Mutational analysis of a minibinder against bacterial aspartokinase

The target was a bacterial aspartokinase, with this sequence: MRYKVKLRVLSSFEELTDEAGTLVCDEEDIMESNAVAGVAYSRDEAKMTLTSVADRPGIAAAIFGPLAEAGVNVDMIVQNISEEGRTDMTFSCPNDQVLRAERAMAEAKARGDISFDDLVTDQGVAKVSVVGIGMRSHAGVAAQMFKALAAENVNIKVITTSEIKISVLIDRKYMELAVQALHDAFGLEKTAA

The starting minibinder had this sequence: SIYYDKDISEDAKEAAEAFAAYAENNTDLDDKAYYIGKDENGQDVFLAAERKDGKLVVRAWVR

Folding the sequences together gives this model.
């Protein structure tokens, strides 16, 4: 078995760092449709990846503890499937916190608290989320989301899911296109400009 | 190709197919297991993509 399922224990951080978006549906519409109630987005995001991290007990605390102490608002955490005791760790944060995150990780590495090869940063991403209270089938919603974004050739860089939303990181230049495509796909009323 | 767990639901199959079609030309999602939420039967659904000899392999399973 080469694949390990990553536990989403860190999805609560996503709720703490939530966004500017518009919920356009009444509660009754949500219950009747089992559908997305709105699309949320955040333009000001960076994707940061620690490559080849030594995958040992306590790795998450060793990475995200120092980031929290440095005031970095970490979101959208994804870990690669481990190979030979090494893994990649990806997270998002606001663009204006990237330098703090870089310093915190360099200092943690210098102290010997974590081991990784590189910290790769992409500051050209946006977060787009579909939100629905009481979604009965996240898998069905995810399918529609993937189809809508694929139809517009929007590349998904990261996927995370919580009880009330499914979030993706995409290239920032496609954020408005993605938001429109998702609104259309889920039959939502367009947000007033 | 898509490899399904034997207990996979219809919504999870649809999600896996959409994920696979998307991932055909997009490698950013490779080598990670993604939790995409519950299906219509209340089971937790997971997706993963990898390349074997340059060909996309998608796995979908439930817990």
């Amino acid at each position: 078995m080469r694949y390990k399922v990553k536990l989403r224990v860190l999805s609560s951080f996503e709720e703490l760092t939530d966004e500017a978006g518009t919920l356009v549906c009444d509660e009754e519409d949500i219950m009747e449709s089992n559908a997305v109630a709105g699309v949320a987005y955040s333009r000001d995001e960076a994707k940061m990846t620690l490559t080849s991290v030594a995958d040992r007990p306590g790795i998450a605390a060793a990475i995200f503890g120092p980031l929290a102490e440095a005031g970095v608002n970490v979101d959208m955490i994804v870990q690669n499937i481990s190979e030979e005791g090494r893994t990649d760790m990806t997270f998002s944060c606001p663009n204006d916190q990237v330098l703090r995150a870089e310093r915190a990780m360099a200092e943690a590495k210098a102290r010997g608290d974590i081991s990784f090869d590189d910290l790769v940063t992409d500051q050209g991403v946006a977060k787009v989320s579909v939100v629905g209270i009481g979604m009965r089938s996240h898998a069905g919603v995810a399918a529609q989301m993937f189809k809508a974004l694929a139809a517009e050739n929007v590349n998904i860089k990261v996927i995370t899911t919580s009880e009330i939303k499914i979030s993706v990181l995409i290239d920032r230049k496609y954020m408005e296109l993605a938001v429109q495509a998702l609104h259309d796909a889920f039959g939502l009323e367009k947000t007033a400009a | 190709s898509i490899y399904y767990d034997k207990d996979i639901s219809e919504d999870a199959k649809e999600a896996a197919e959409a994920f696979a079609a998307y991932a055909e030309n997009n490698t950013d999602l490779d080598d990670k297991a993604y939790y995409i939420g519950k299906d219509e039967n209340g089971q937790d659904v997971f997706l993963a993509a990898e390349r074997k000899d340059g060909k996309l392999v998608v796995r979908a399973w439930v817990r």

All structures and binding effects described here were computed, and would need to be confirmed by experiment.

The first mutant of the binder, Y22N/I36Y/E40T, was expected to have lower affinity for the target. In the starting design, helix residue Y22 lay against the target's A150, N155 and I156 and hydrogen bonded to the I156 backbone. Strand residue I36 covered the target's A139 and A142, while loop residue E40 only grazed its R136 and S137. The mutant could not be placed reliably on the target, and no single mutation could be blamed. The starting design remained the parent, the design on which the next mutant was built.

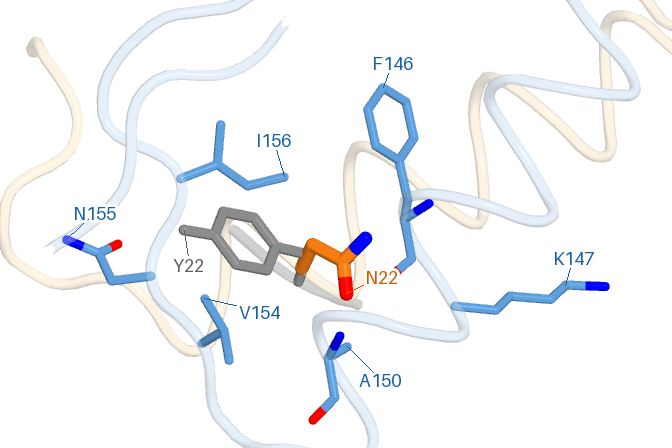
Y22N overlaid on the parent's pose, with the old side chain in gray, the new one in orange, and target residues including A150, N155 and I156 in blue. The close-ups each come from a single predicted structure, whose polar contacts are dashed; some don't hold up in repeat predictions, and the text doesn't count them.

Grafting D31G/A33P/E40N onto the parent improved its predicted grip on the target. All three mutations lay in loops. G31 kept the backbone hydrogen bond that D31 had made with the target's I81, and P33 rested against I81, which alanine had scarcely reached. N40 stayed at the fringe of the interface, and the binder's D11 lost a contact with the target's G140. Proline may have helped by stiffening the loop and offering a nonpolar ring to the isoleucine, although its effect was not isolated. This mutant became the parent.

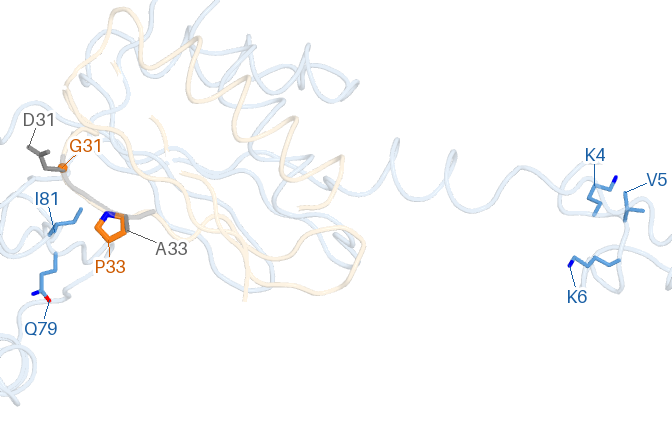
A33P and D31G beside the target's Q79 and I81.

With G37R, predicted affinity fell sharply. G37, in the binder's second strand, had made only glancing contact with the target's H138 and T161, and the arginine mutant had no dependable binding mode. Glycine has no side chain, so its sparse contacts may have concealed a space too tight for a large residue.

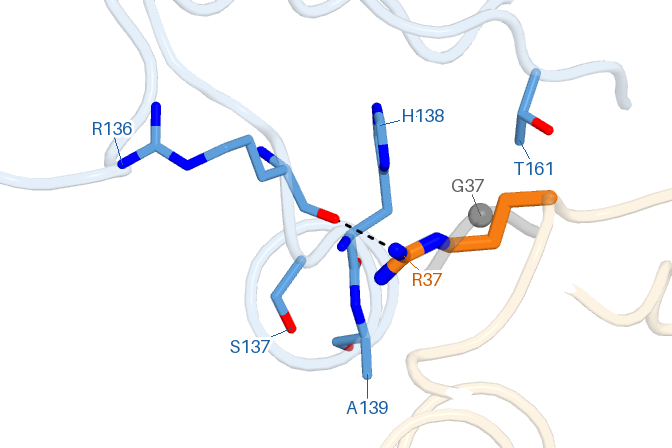
G37R near the target's H138 and T161.

According to the prediction, Y35L made the binder no better or worse at holding the target. Tyrosine and leucine at this strand position both formed a hydrogen bond to the target's T161 through their backbone. Such a bond requires no particular side chain, which probably explained the tolerance. The parent kept Y35.

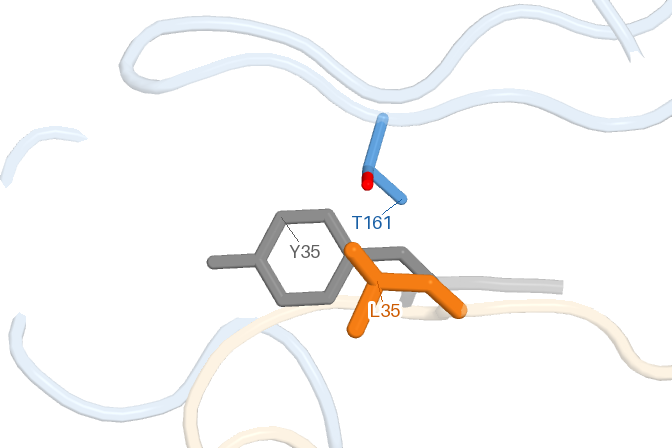
Y35L beside the target's T161.

Modelled binding under D11I was severely impaired. D11, in the binder's first helix, had hydrogen bonded to S137 in a target loop, and the mutant gave no trustworthy complex. An isoleucine side chain cannot form hydrogen bonds, so the loss suggested that this polar contact helped anchor the helix.

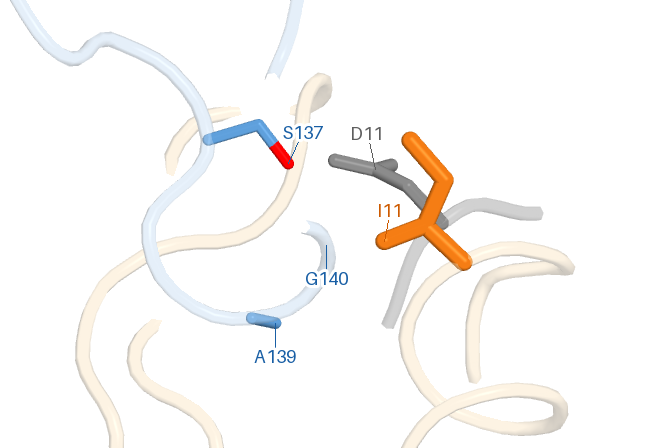
D11I with the target's S137, A139 and G140.

The mutant P33L/I36L/K38R, assessed against the target, showed a loss in computed affinity. In the parent, P33 met the target's I81, I36 met its A139 and A142, and the K38 backbone paired with that of its H138 and A139. The mutant's position was uncertain. Although I36L and K38R were chemically conservative, their effects could not be separated from the removal of the proline.

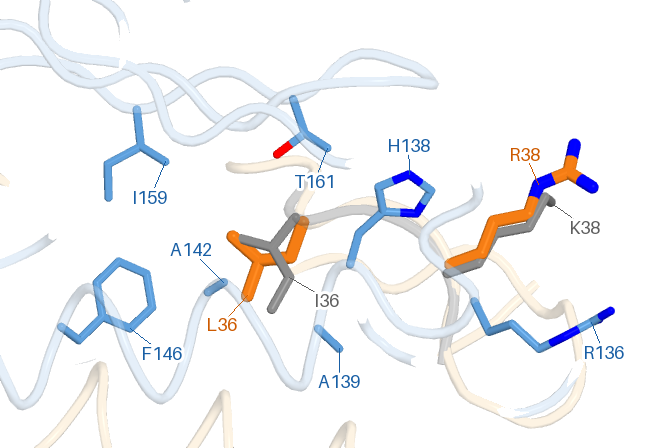
K38R and I36L near the target's H138, A139, A142 and F146.

A12G in the binder was expected to raise affinity for the target. Alanine and glycine at this helix position both merely brushed the target's A139, and the only other difference was a lost contact between the binder's A15 and the target's A143. The contacts did not explain the gain, and glycine ordinarily destabilizes a helix. A12G was carried forward into the new parent.

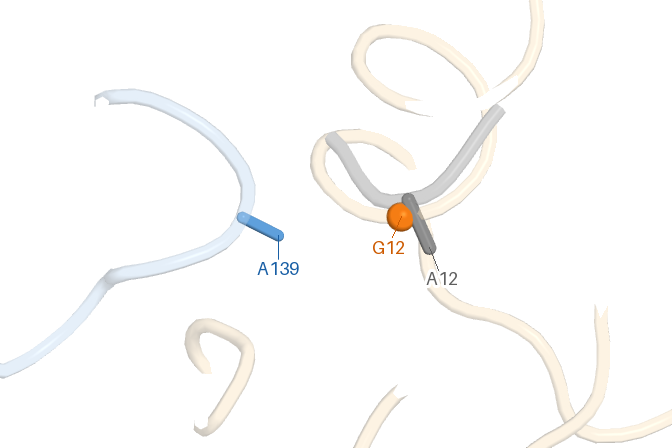
A12G beside the target's A139.

Adding A15R/G31Y/Y35E to the parent greatly loosened its predicted grip. The binder's A15 had sat against the target's A139, while G31 and Y35 had used their backbones to bond to its I81 and T161, respectively. No reliable complex emerged. Arginine may have been too long for the close approach of the two helices, though either accompanying mutation could also have contributed.

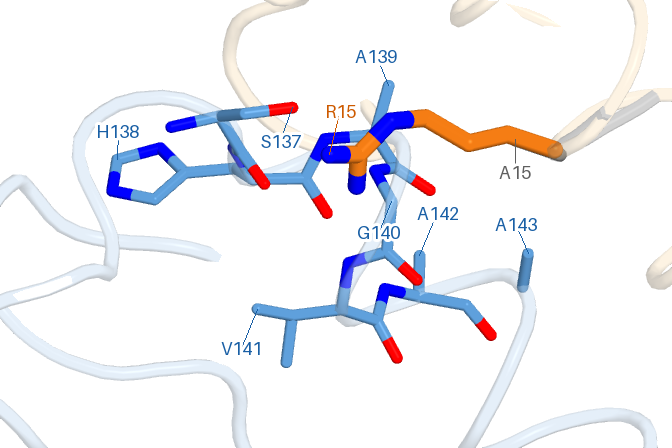
A15R superimposed on the parent's pose, near the target's A139, A142 and A143.

When N26E was introduced, computed affinity decreased steeply. The binder's loop residue N26 had only skimmed the target's N155, yet the mutant could not be positioned with any certainty. So light a contact offered little explanation, although the added length or negative charge may have been poorly accommodated.

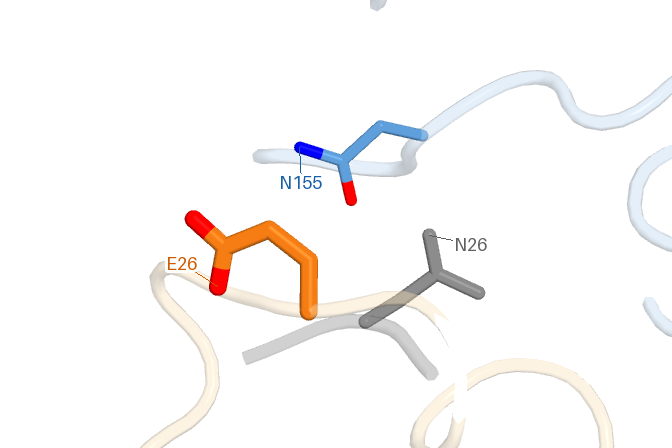
N26E beside the target's N155.

The prediction indicated that G37Y made the binder much worse at holding the target. Replacing the glycine near the target's H138 and T161 again left no credible binding mode. A neutral aromatic residue had now fared as arginine did, pointing to bulk or the loss of glycine's backbone freedom as a likelier cause than charge.

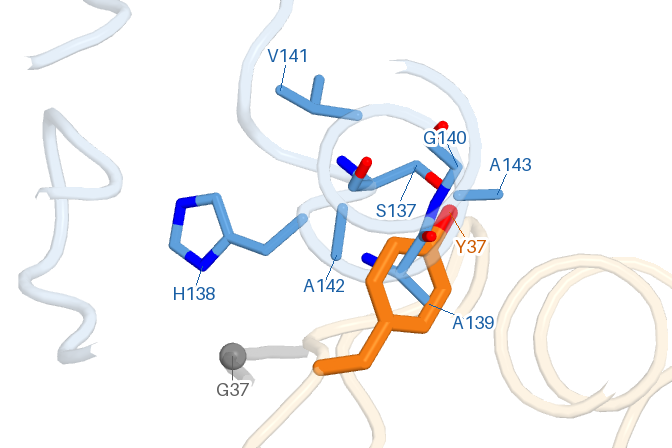
G37Y overlaid on the parent's pose, with target residues S137 through A143.

Binding under D28E/K32L/G37K was predicted to be strongly impaired. In the parent's loop, D28 had touched the target's N155, and K32 had lain along its V78, Q79 and N80. The mutant's contacts could not be assigned. Given the earlier results at position 37, G37K alone could plausibly have caused the loss, so little could be concluded about the two loop mutations.

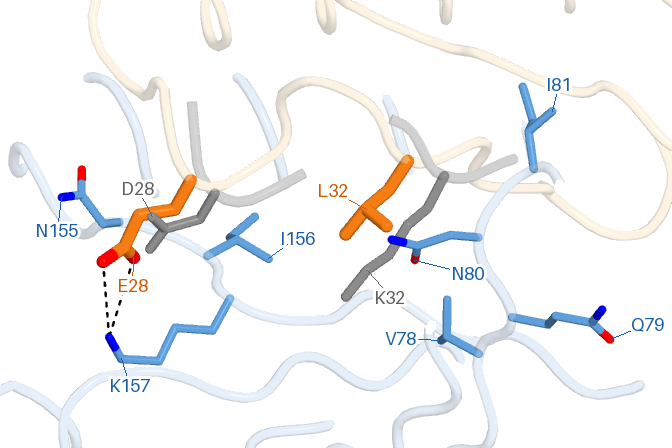
K32L and D28E with the target's V78, Q79, N80 and N155.

The mutant Y22W showed a large loss in predicted affinity. Tryptophan retained tyrosine's contacts with the target's A150 and I156 and added one with N155, but its hydrogen bond moved from the backbone of I156 to that of V154. Elsewhere, the binder's Y34 gained contact with the target's V158, while L29 parted from the target's I156 and V158, and G31 lost its bond to the target's I81. The larger ring seemed to fit at the expense of the neighboring binder loop.

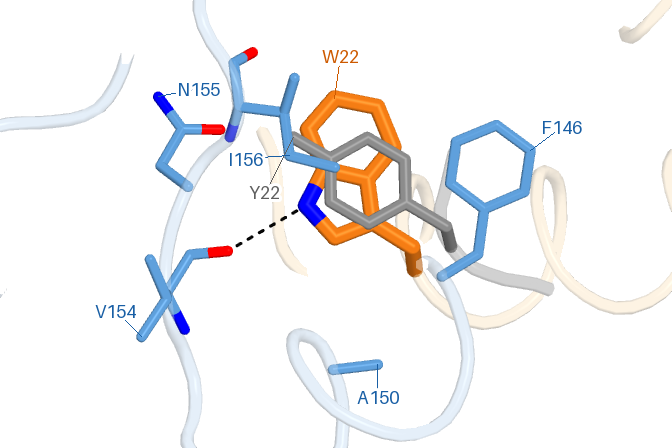
Y22W among the target's A150, V154, N155 and I156.

D11E/A15L/Y34R was expected to lower affinity greatly. The mutations lengthened the side chain bonded to the target's S137, enlarged the alanine facing its A139, and put a charge where Y34 had lain against its nonpolar V78 and I159. Any of these could have been disruptive, and without a dependable complex they could not be told apart.

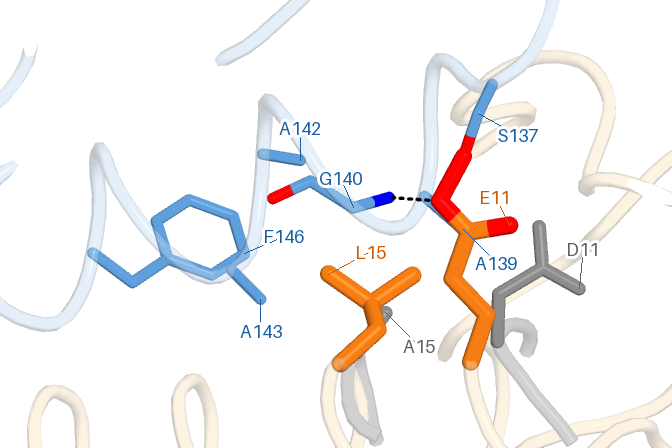
A15L and D11E near the target's S137, A139 and A143.

Grafting Y22N alone onto the parent greatly improved its modelled grip. Asparagine gave up tyrosine's contact with the target's A150, but nestled against N155 and I156 and hydrogen bonded to the backbone of V154 as well as I156. The binder's A15, F19 and N26 gained contacts with the target's A143, I159 and N155, respectively. In exchange, E14 lost its contact with the target's A143 and its salt bridge to K147, and L29 lost touch with the target's V158. A short amide that both donates and accepts hydrogen bonds suits exposed backbone, and it may have let the helix settle better than either aromatic ring did. This mutant became the parent. Y22N had also been in the first mutant, where its companions or the different parent presumably masked its benefit.

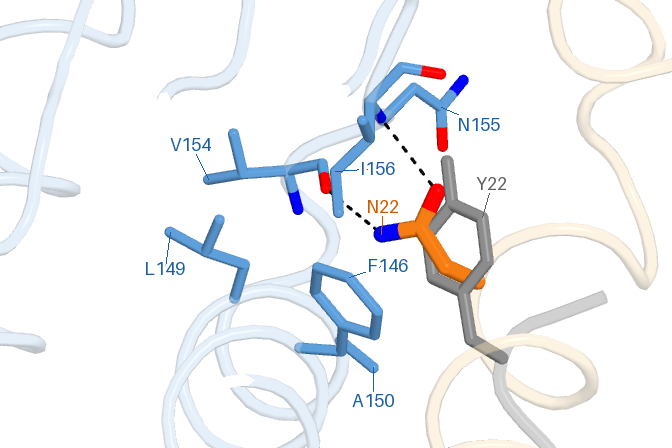
Y22N beside the target's V154, N155 and I156.

With P33S/D39K/N40L, affinity was likely to drop substantially, according to the calculation. Serine replaced the proline ring that had met the target's I81, while the other mutations altered residues at the edge of its R136 and S137, reversing a charge at binder position 39. The mutant found no well-defined placement. Lost packing or repulsion between the new lysine and the target's R136 were both possible causes.

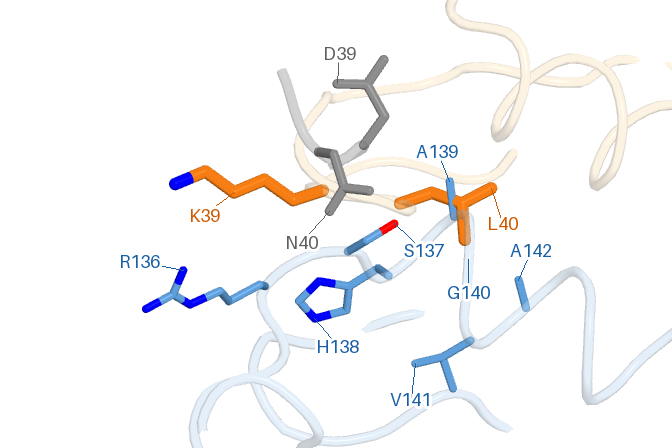
D39K and N40L superimposed on the parent's pose, near the target's R136, S137 and A139.

In the prediction, I36K made the binder far worse at holding the target. Isoleucine had covered a nonpolar patch formed by the target's A139, A142 and F146. Lysine left this patch and made a backbone hydrogen bond to the target's T161. The binder shifted, and its K32, P33 and Y34 lost contacts with the target's V78, I81 and V158, respectively. The cost of burying a charge probably drove the rearrangement, and I36 was retained.

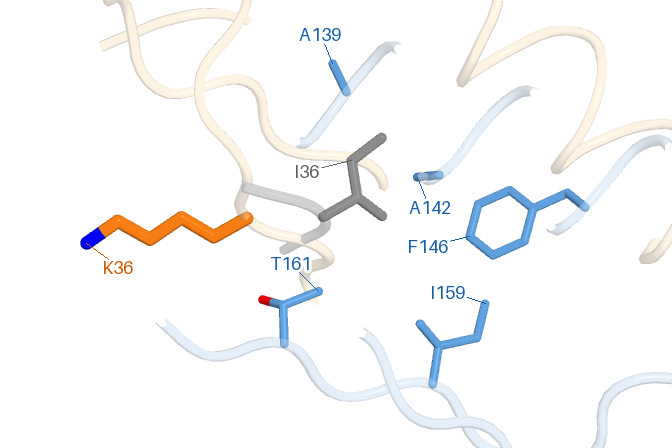
I36K with the target's A139, A142, F146 and T161.

The best design overall carried A12G/Y22N/D31G/A33P/E40N and was predicted to bind far better than the starting design. Its sequence was: SIYYDKDISEDGKEAAEAFAANAENNTDLDGKPYYIGKDNNGQDVFLAAERKDGKLVVRAWVR

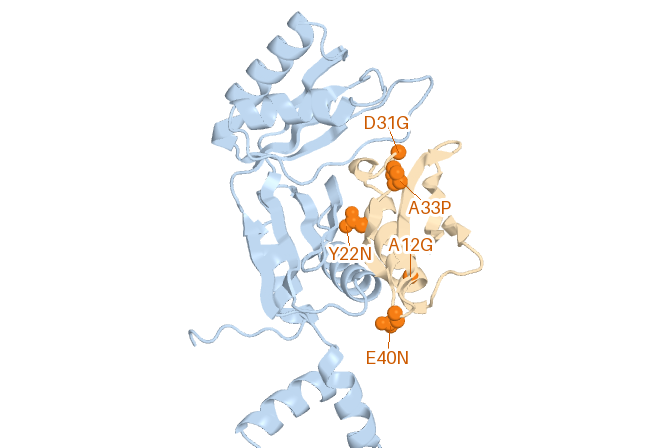
The final complex, with the target in pale blue, the binder in pale orange and the side chains that differ from the start as orange spheres.

Taken together, the predictions favored a nonpolar core on the binder. Small residues A15 and A18 faced the target helix around A143, F19 and I36 met the target's F146, and L29 and Y34 joined F19 around its I159. Hydrogen bonds surrounded this core, from the short polar side chains of D11 to the target's S137 and of N22 and N26 to its backbone around I156, with D28 forming a salt bridge to its K157. The binder's backbone at G31, Y35 and K38 bonded to the target's I81, T161 and H138–A139, respectively, while K32 and P33 lay along its V78–I81 loop.

The predictions also favored glycine at binder positions 12 and 37, and tolerated leucine at 35. They disfavored a large residue at 37, tryptophan at 22, isoleucine at 11, glutamate at 26 and lysine in the nonpolar site at 36.